# Mutating an antibody Fv against a Micromonospora PH domain-containing protein

The target is a PH domain-containing protein from Micromonospora; the sequence used may represent just one domain. The site combines strands and loops bearing aromatic, aliphatic and charged side chains.

Target: MRATNPTTRNRWLASLSVAAATVAGLAVPQQAQAAAGDVSYVLNHTNVRVCGSVRQIQCPDGLGANGVKGSVVGDQWDRTWCWRDGEWAGEPSTNRWFKITANTTAGWKTGWVSAAQVPIQAFVPWCSSWN

Starting Fv: VH: QVQLQQSGPGLVKPSGTLSLTCAVSGASVSSPALYSWVRQSPGRGLEWIGGIRNGEPPKYSPSLKSRVTMSVDQPKNQFSLHLTSVTAADTAVYYCARKVLLEEYWGQGTLVTVSS VL: DIQLTQSPSSLSVSVGDRVTITCRASQAIGYHLAWYQQKPGKAPKLLLYAAKILLSGVPSRFSGSGSGTDFTLTISSLQPEDFATYYCQHYFNLYFFGGGTKVEIK

Here is the predicted structure of the unmutated complex.
């Protein structure tokens, strides 16, 4: 809940320097790389959605239309989990979506936002599903 | 401290291939970032050539796409630019860059002259 | 392709002047715009990202505004170290630069 300077939050992603590979090569650089880019700048009024599709059939929880869980309150830096390409949406138009956790009009929600509403994007892994 | 060191020939003959390499120290090229090349003709503006974001296909400027290739060499911790069929119009200072969120690191620049 | 048009192409100004540089995109790019400063013989330096977010260490006399197609960089009171060439860059899908605005001493 602490308001942080954007540059301070970027440094907050300081990676754990654990080797990325096992015995001969350590895997830590891969984990550290993912951790270093896990907050994104998300615009006020951005809809946090159930999935990155506007079609009901593609959404995993069977909600009617691709529901809006809430709208982002004020521009904010939000924890970003992963990305997945889905429906084309937004202005400018894009098919890229980010799974984020954001402070919304309905409280803190985890859900999907169009990359069009994310002008500073974390470098995060690909999502294997909309869950 | 992340540093980018550029290398490659400063003189290239017309119709030849311009080849530049950017060595990264202080970070792994396998780490999530945008790796890009930008050029600037003498007395002119900046021109984006192309970029590679980890896990995605390279993107190239449409005006150069038919002649440009970028690649990453993970064992050597480098990324490279190749521009084929060069002419005098390709004479420029070439910069490599690495971007992570708001952190940007640039090479020193390499003047490449295309001349017989 | 999205073209960026900067204006003016050059300015002759004095220390203390308010400087305004505009950048117009040929298509809407939301807030996906950066501003760079470049001094002769040096690599470009990022000043602002997301049309309006100042990087740490950039003086508060710099500000950015706009969204969609029309963007503005403002220097509220020009200092001697601000004489440079300024570029806008969109970073939506591709990463094209504007033509630049050279800010020169009057």
């Amino acid at each position: 809940m602490r308001a942080t300077n954007p540059t301070t939050r970027n440094r907050w992603l300081a990676s754990l320097s654990v080797a990325a590979a096992t015995v001969a090569g350590l895997a830590v650089p891969q984990q550290a790389q993912a951790a270093a880019g896990d907050v994104s700048y998300v615009l006020n009024h951005t809809n946090v959605r159930v999935c990155g599709s506007v079609r009901q059939i593609q959404c995993p929880d069977g909600l009617g239309a691709n529901g809006v869980k809430g709208s982002v309150v004020g521009d904010q830096w939000d924890r970003t989990w992963c990305w997945r390409d889905g429906e084309w949406a937004g202005e400018p138009s894009t098919n890229r979506w980010f799974k984020i956790t954001a402070n919304t009009t309905a409280g803190w929600k985890t859900g999907w936002v169009s990359a069009a509403q994310v002008p500073i994007q974390a470098f995060v892994p690909w999502c294997s599903s909309w869950n | 401290q992340v540093q980018l060191q550029q290398s490659g020939p400063g003189l290239v003959k017309p119709s030849g291939t311009l080849s530049l390499t950017c060595a990264v120290s202080g970070a792994s090229v396998s780490s999530p970032a945008l790796y890009s090349w930008v050029r600037q003709s003498p007395g002119r503006g900046l021109e984006w050539i192309g970029g590679i974001r980890n896990g995605e296909p390279p993107k190239y400027s449409p005006s150069l796409k038919s002649r440009v290739t970028m690649s990453v060499d993970q064992p050597k911790n480098q990324f490279s630019l190749h521009l084929t069929s060069v002419t005098a119009a390709d004479t420029a200072v070439y910069y490599c860059a690495r971007k992570v969120l708001l952190e940007e690191y640039w090479g020193q620049g390499t003047l490449v002259t295309v001349s017989s | 392709d999205i073209q960026l048009t900067q204006s003016p192409s050059s300015l002759s100004v004095s220390v203390g002047d308010r400087v305004t540089i505009t950048c117009r995109a040929s298509q809407a790019i939301g807030y996906h715009l950066a501003w760079y400063q470049q001094k002769p013989g040096k690599a470009p330096k990022l000043l602002l990202y997301a049309a309006k977010i100042l990087l740490s260490g950039v003086p508060s006399r710099f500000s950015g505004s706009g969204s969609g197609t029309d963007f503005t960089l403002t220097i509220s009171s020009l200092q001697p170290e601000d004489f440079a060439t300024y570029y806008c860059q969109h970073y939506f899908n591709l990463y094209f630069f504007g033509g630049g605005t050279k800010v020169e001493i009057k």

All structures are modelled, and each outcome comes from comparing predicted interfaces rather than from measurement. H: and L: mark the binder's heavy and light chains, each numbered sequentially; unprefixed residues belong to the target.

## Trial 1

L:histidine 32 to asparagine is paired with L:phenylalanine 92 to arginine. The histidine packs against Pro119, and the phenylalanine against Pro92, Ser93 and Thr94. Predicted binding is much weaker than for the starting design, with no reliable pose. Trading two rings for polar side chains may strip packing from these prolines.

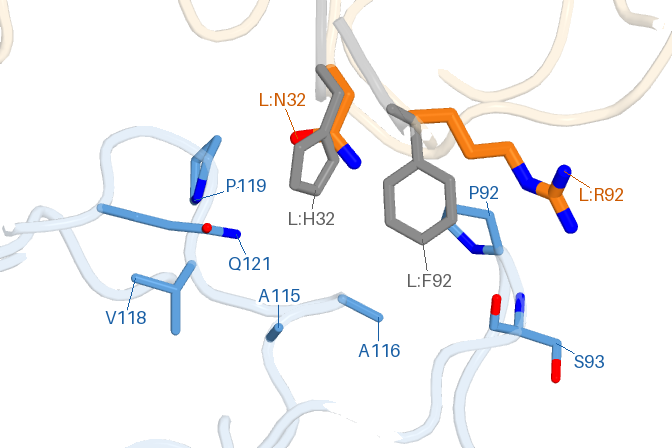
L:histidine 32 to asparagine and L:phenylalanine 92 to arginine are overlaid on the earlier pose near Pro92 and Pro119, with old side chains gray, new ones orange and target residues blue. Throughout, dashed lines are the polar contacts of just the one model drawn; a bond that most other predictions lack is treated as absent in the text.

## Trial 2

H:alanine 33 to methionine enlarges a CDR-H1 residue that only grazes Phe123. The variant comes out far behind in the prediction and cannot be placed confidently. There may be too little room for a long side chain.

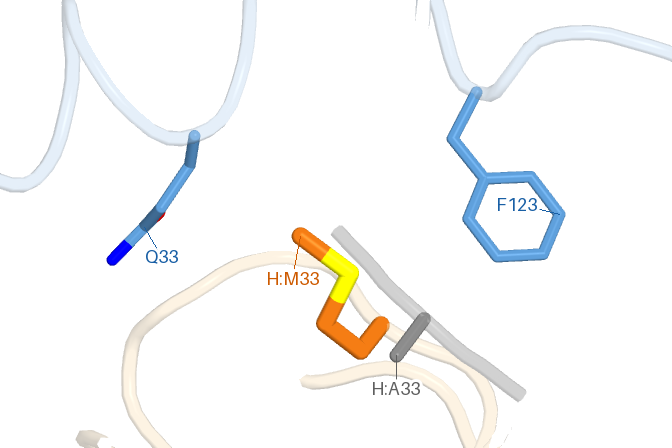
H:alanine 33 to methionine is overlaid on the earlier pose near Gln33 and Phe123.

## Trial 3

H:leucine 102 to tyrosine alters a CDR-H3 residue resting on Trp77 and Ile120. This is a much poorer predicted binder, with an uncertain pose. The rigid, hydroxyl-bearing ring may fit this hydrophobic patch badly.

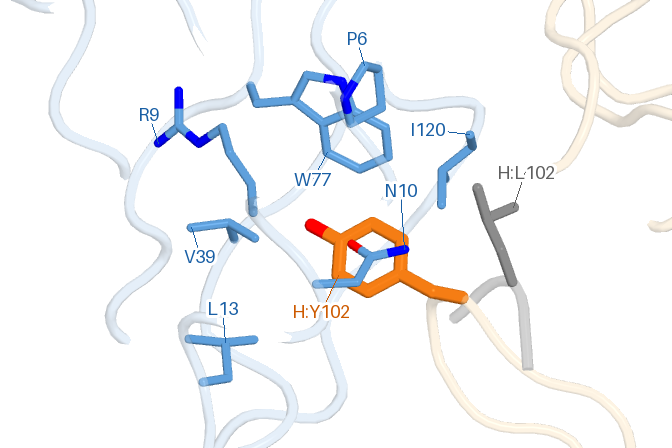
H:leucine 102 to tyrosine is overlaid on the earlier pose near Trp77 and Ile120.

## Trial 4

H:arginine 53 to phenylalanine accompanies L:alanine 50 to arginine. The original arginine lies against Phe123, and the alanine against Pro119 and Ile120. Predicted binding is far weaker, and no dependable pose emerges. A long, charged residue plausibly crowds the alanine's nonpolar site, though either mutation could be responsible.

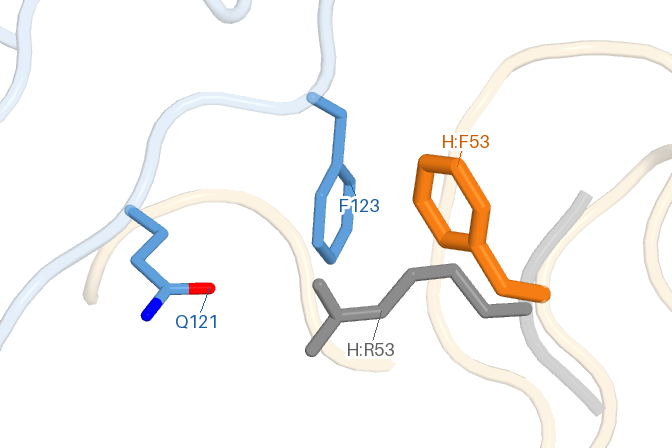
H:arginine 53 to phenylalanine is overlaid on the earlier pose near Gln121 and Phe123.

## Trial 5

H:arginine 53 to glutamate reverses a charge beside Phe123, while H:valine 100 to phenylalanine enlarges a residue with no consistent target contact. The pair falls far behind in the prediction. Without a trustworthy pose, the effects of charge and bulk remain unresolved.

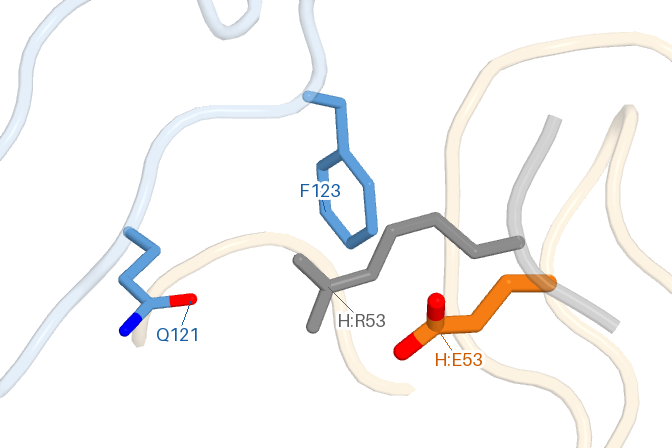
H:arginine 53 to glutamate is shown with Gln121 and Phe123.

## Trial 6

H:proline 32 to arginine comes with L:isoleucine 53 to leucine. The proline contacts Phe123, and the isoleucine Tyr41. Predicted binding is stronger, and the variant replaces the starting design as the running best.

H:Arg32 still packs on Phe123, adding a hydrogen bond to its backbone and a salt bridge with Asp38. L:Leu53 keeps Tyr41, while L:Phe92 loses Ser93. The new polar bonds offer a likely explanation, but neither mutation is tested alone.

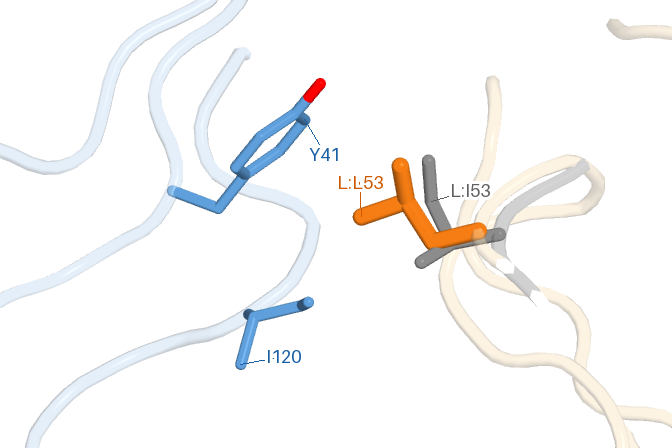
L:isoleucine 53 to leucine is shown with Tyr41 and Ile120.

## Trial 7

L:tyrosine 91 to tryptophan replaces a residue that packs on Pro119 and hydrogen-bonds to its backbone. The result is a far poorer predicted binder than the running best.

The tryptophan gives up both interactions and meets Ile120 instead. As the pose shifts, L:Ala50 exchanges Ile120 for Tyr41, and L:His32 gains Val118. Tyrosine's size and hydroxyl probably suit Pro119 in a way the larger ring cannot match.

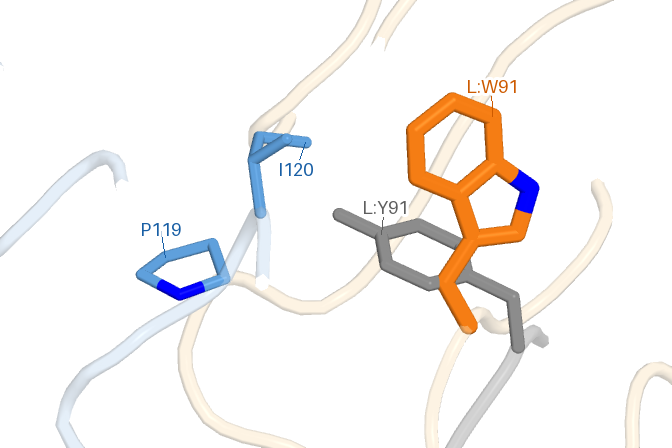
L:tyrosine 91 to tryptophan is shown with Pro119 and Ile120.

## Trial 8

H:leucine 102 to valine joins L:phenylalanine 92 to leucine. The original leucine touches Trp77 and Ile120; the phenylalanine now touches Pro92, Thr94 and Ala115. The variant comes out ahead in the prediction, and both mutations enter the running best.

In the shifted pose, H:Val102 retains Ile120, L:Leu92 retains Pro92 and Thr94, and H:Glu56 gains packing on Trp83. Smaller hydrophobic residues may let the Fv settle more favorably, although their separate contributions are unknown.

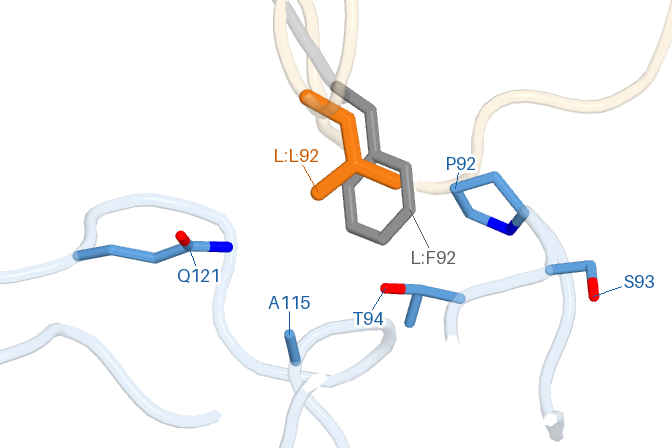
L:phenylalanine 92 to leucine is shown near Pro92, Thr94 and Ala115, with the old binder overlaid on the new pose.

## Trial 9

H:arginine 53 to glutamate is combined with L:leucine 53 to isoleucine. The arginine packs on Phe123 close to the similarly charged Arg96, and the leucine contacts Tyr41. Predicted binding is much weaker.

Both packing contacts persist, and H:Glu53 even forms a salt bridge with Arg96, though H:Lys59 now approaches that same positive charge. Repulsion there may offset the bridge, but the contacts hardly explain so large a loss.

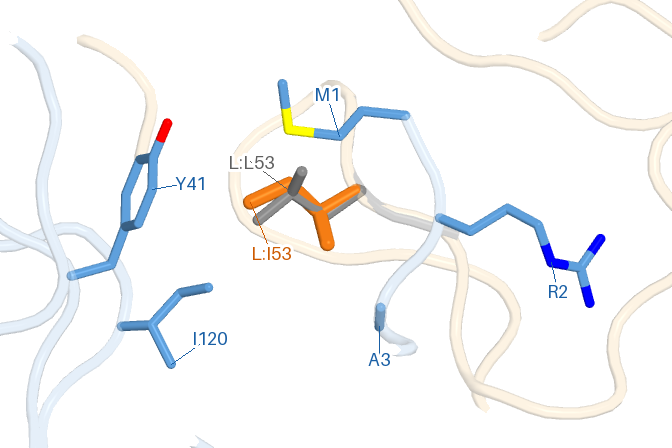
L:leucine 53 to isoleucine is shown near Tyr41 and Ile120, with the old binder overlaid on the new pose.

## Trial 10

H:alanine 33 to serine is made with L:lysine 52 to threonine. The alanine brushes Phe123, and the lysine forms a salt bridge with Asp75. In the prediction, this variant comes out far behind.

The serine still brushes Phe123, but the short, neutral threonine makes no lasting contact. The pose moves, H:Arg32 loses its hydrogen bond to Phe123, and H:Lys59 nears Arg96. The missing salt bridge is a plausible cause, though the serine may contribute.

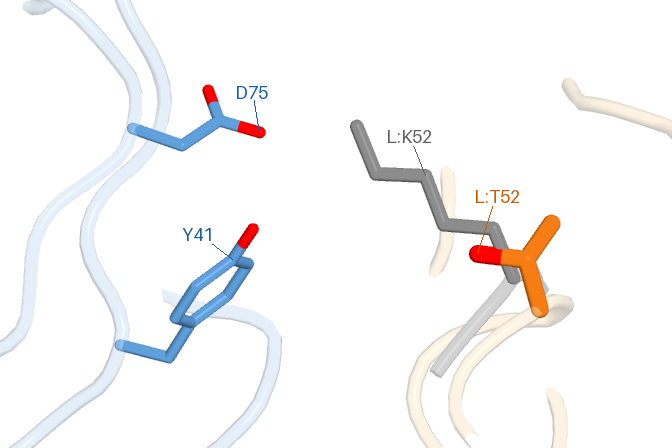
L:lysine 52 to threonine is shown with Tyr41 and Asp75.

## Trial 11

H:valine 100 to serine changes a CDR-H3 residue now in marginal contact with Phe123. The variant is a better predicted binder and becomes the running best.

Serine's contact is equally marginal. The pose shifts, with H:Arg32 losing Val124 and H:Val102 losing Ile120, so the contacts do not explain the gain. A small polar residue may favor a more suitable loop shape.

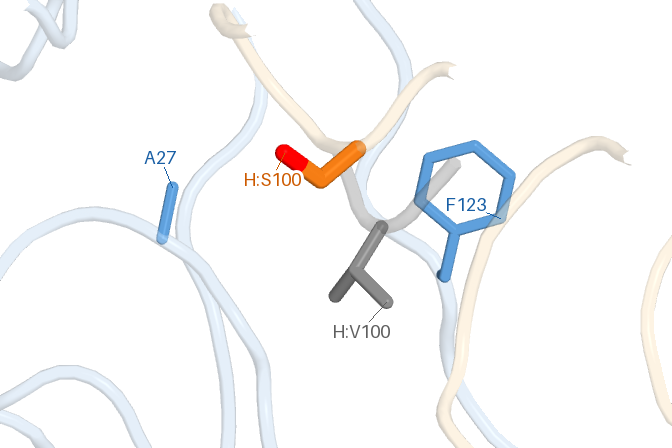
H:valine 100 to serine is shown with Ala27 and Phe123.

## Trial 12

H:glutamate 103 to lysine is paired with L:tyrosine 31 to tryptophan. The glutamate has no stable target contact, while the tyrosine lies against Leu43 and Pro119. Predicted binding is weaker.

The pose moves, but tryptophan keeps the same partners and lysine finds none, leaving the decline unexplained by these contacts.

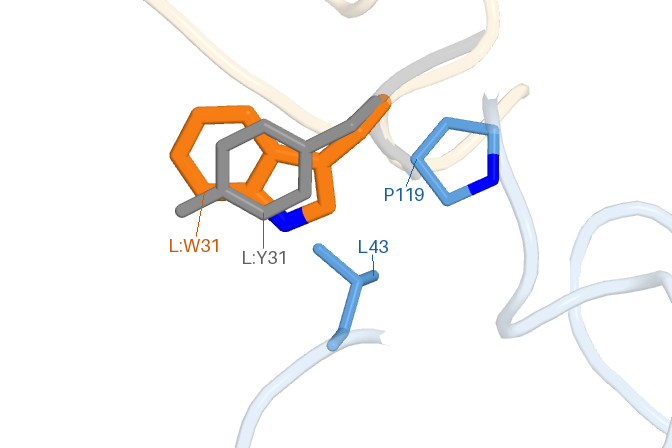
L:tyrosine 31 to tryptophan is shown with Leu43 and Pro119.

## Trial 13

L:histidine 32 to tryptophan accompanies L:serine 56 to tyrosine. The histidine now packs on Pro92, Ala116 and Pro119 and hydrogen-bonds to the backbones of Ala115 and Ala116; the serine has no regular partner. This is a much poorer predicted binder.

Tryptophan adds packing on Ala115 and Val118 but loses the Ala115 hydrogen bond, while tyrosine skims Arg2 and Ala3. The shifted pose breaks packing of L:Ala28 on Glu91, L:Ala50 on Ile120 and L:Tyr91 on Pro119. The bulky indole may win its contacts at its neighbors' expense.

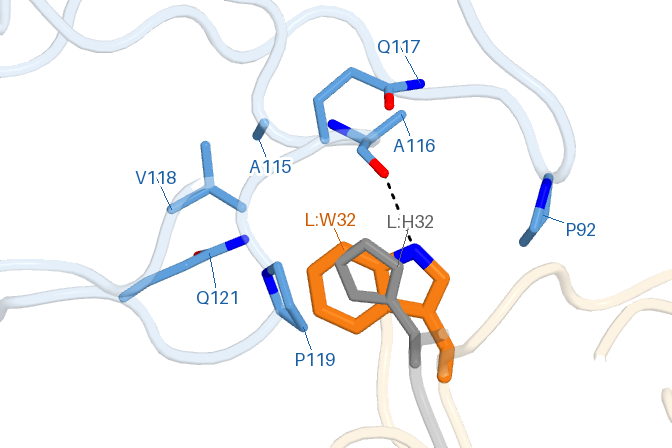
L:histidine 32 to tryptophan is shown with Pro92, Ala115, Ala116, Val118 and Pro119.

## Trial 14

H:valine 102 to leucine and L:leucine 53 to isoleucine restore two starting residues. The valine lightly touches Val28 and Trp77, and the leucine packs on Tyr41. Predicted binding is essentially unchanged, and the running best stays.

H:Leu102 reaches Pro6, and L:Ile53 adds Met1, Ala3 and Ile120 to Tyr41. Both positions seem to tolerate similar aliphatic residues, unless opposing effects cancel.

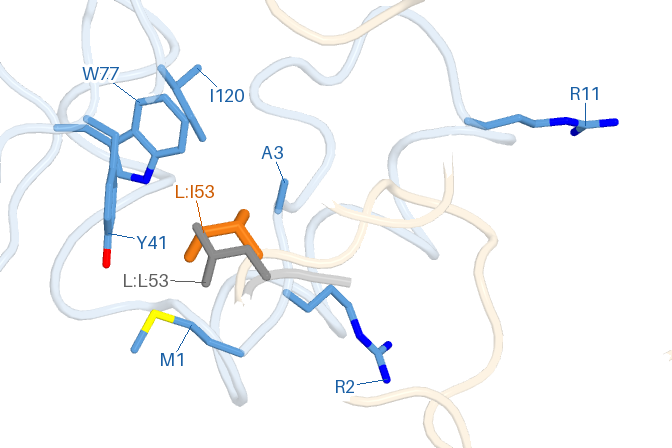
L:leucine 53 to isoleucine is shown with Met1, Ala3, Tyr41 and Ile120.

## The best design and what the target favors

The best design comes from trial 11 and carries H:Arg32, H:Ser100, H:Val102, L:Leu53 and L:Leu92. Its interface is modelled confidently, and its predicted binding is far stronger than at the start.

Final Fv: VH: QVQLQQSGPGLVKPSGTLSLTCAVSGASVSSRALYSWVRQSPGRGLEWIGGIRNGEPPKYSPSLKSRVTMSVDQPKNQFSLHLTSVTAADTAVYYCARKSLVEEYWGQGTLVTVSS VL: DIQLTQSPSSLSVSVGDRVTITCRASQAIGYHLAWYQQKPGKAPKLLLYAAKLLLSGVPSRFSGSGSGTDFTLTISSLQPEDFATYYCQHYLNLYFFGGGTKVEIK

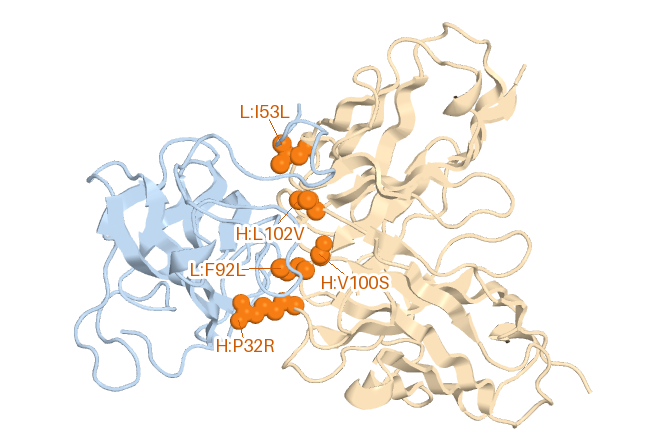
The final complex shows the target in pale blue, the binder in pale orange and side chains differing from the start as orange spheres.

The predictions favor close packing around Pro119 and Ile120, supplied by L:Tyr31, L:Tyr49, the small L:Ala50 and H:Leu101. L:Tyr91 and L:His32 combine ring packing with hydrogen bonds to the target backbone. Aliphatic residues suit L:53 against Tyr41 and L:92 against Pro92, with L:Asn93 hydrogen-bonding to Ser93 and Thr94 nearby.

H:Arg32, H:Leu34 and H:Arg53 cover Phe123, although the Asp38 salt bridge is absent from the final model. Two other charge pairs persist: L:Lys52 with Asp75 and H:Glu56 with Arg96. CDR-H3 fares well with serine at H:100 and valine or leucine at H:102.

The predictions disfavor methionine at H:33, tyrosine at H:102 and tryptophan at L:91. On the less certain evidence of paired mutations, they also discourage tryptophan at L:31 or L:32 and replacing H:Arg53, L:Ala50 or L:Lys52.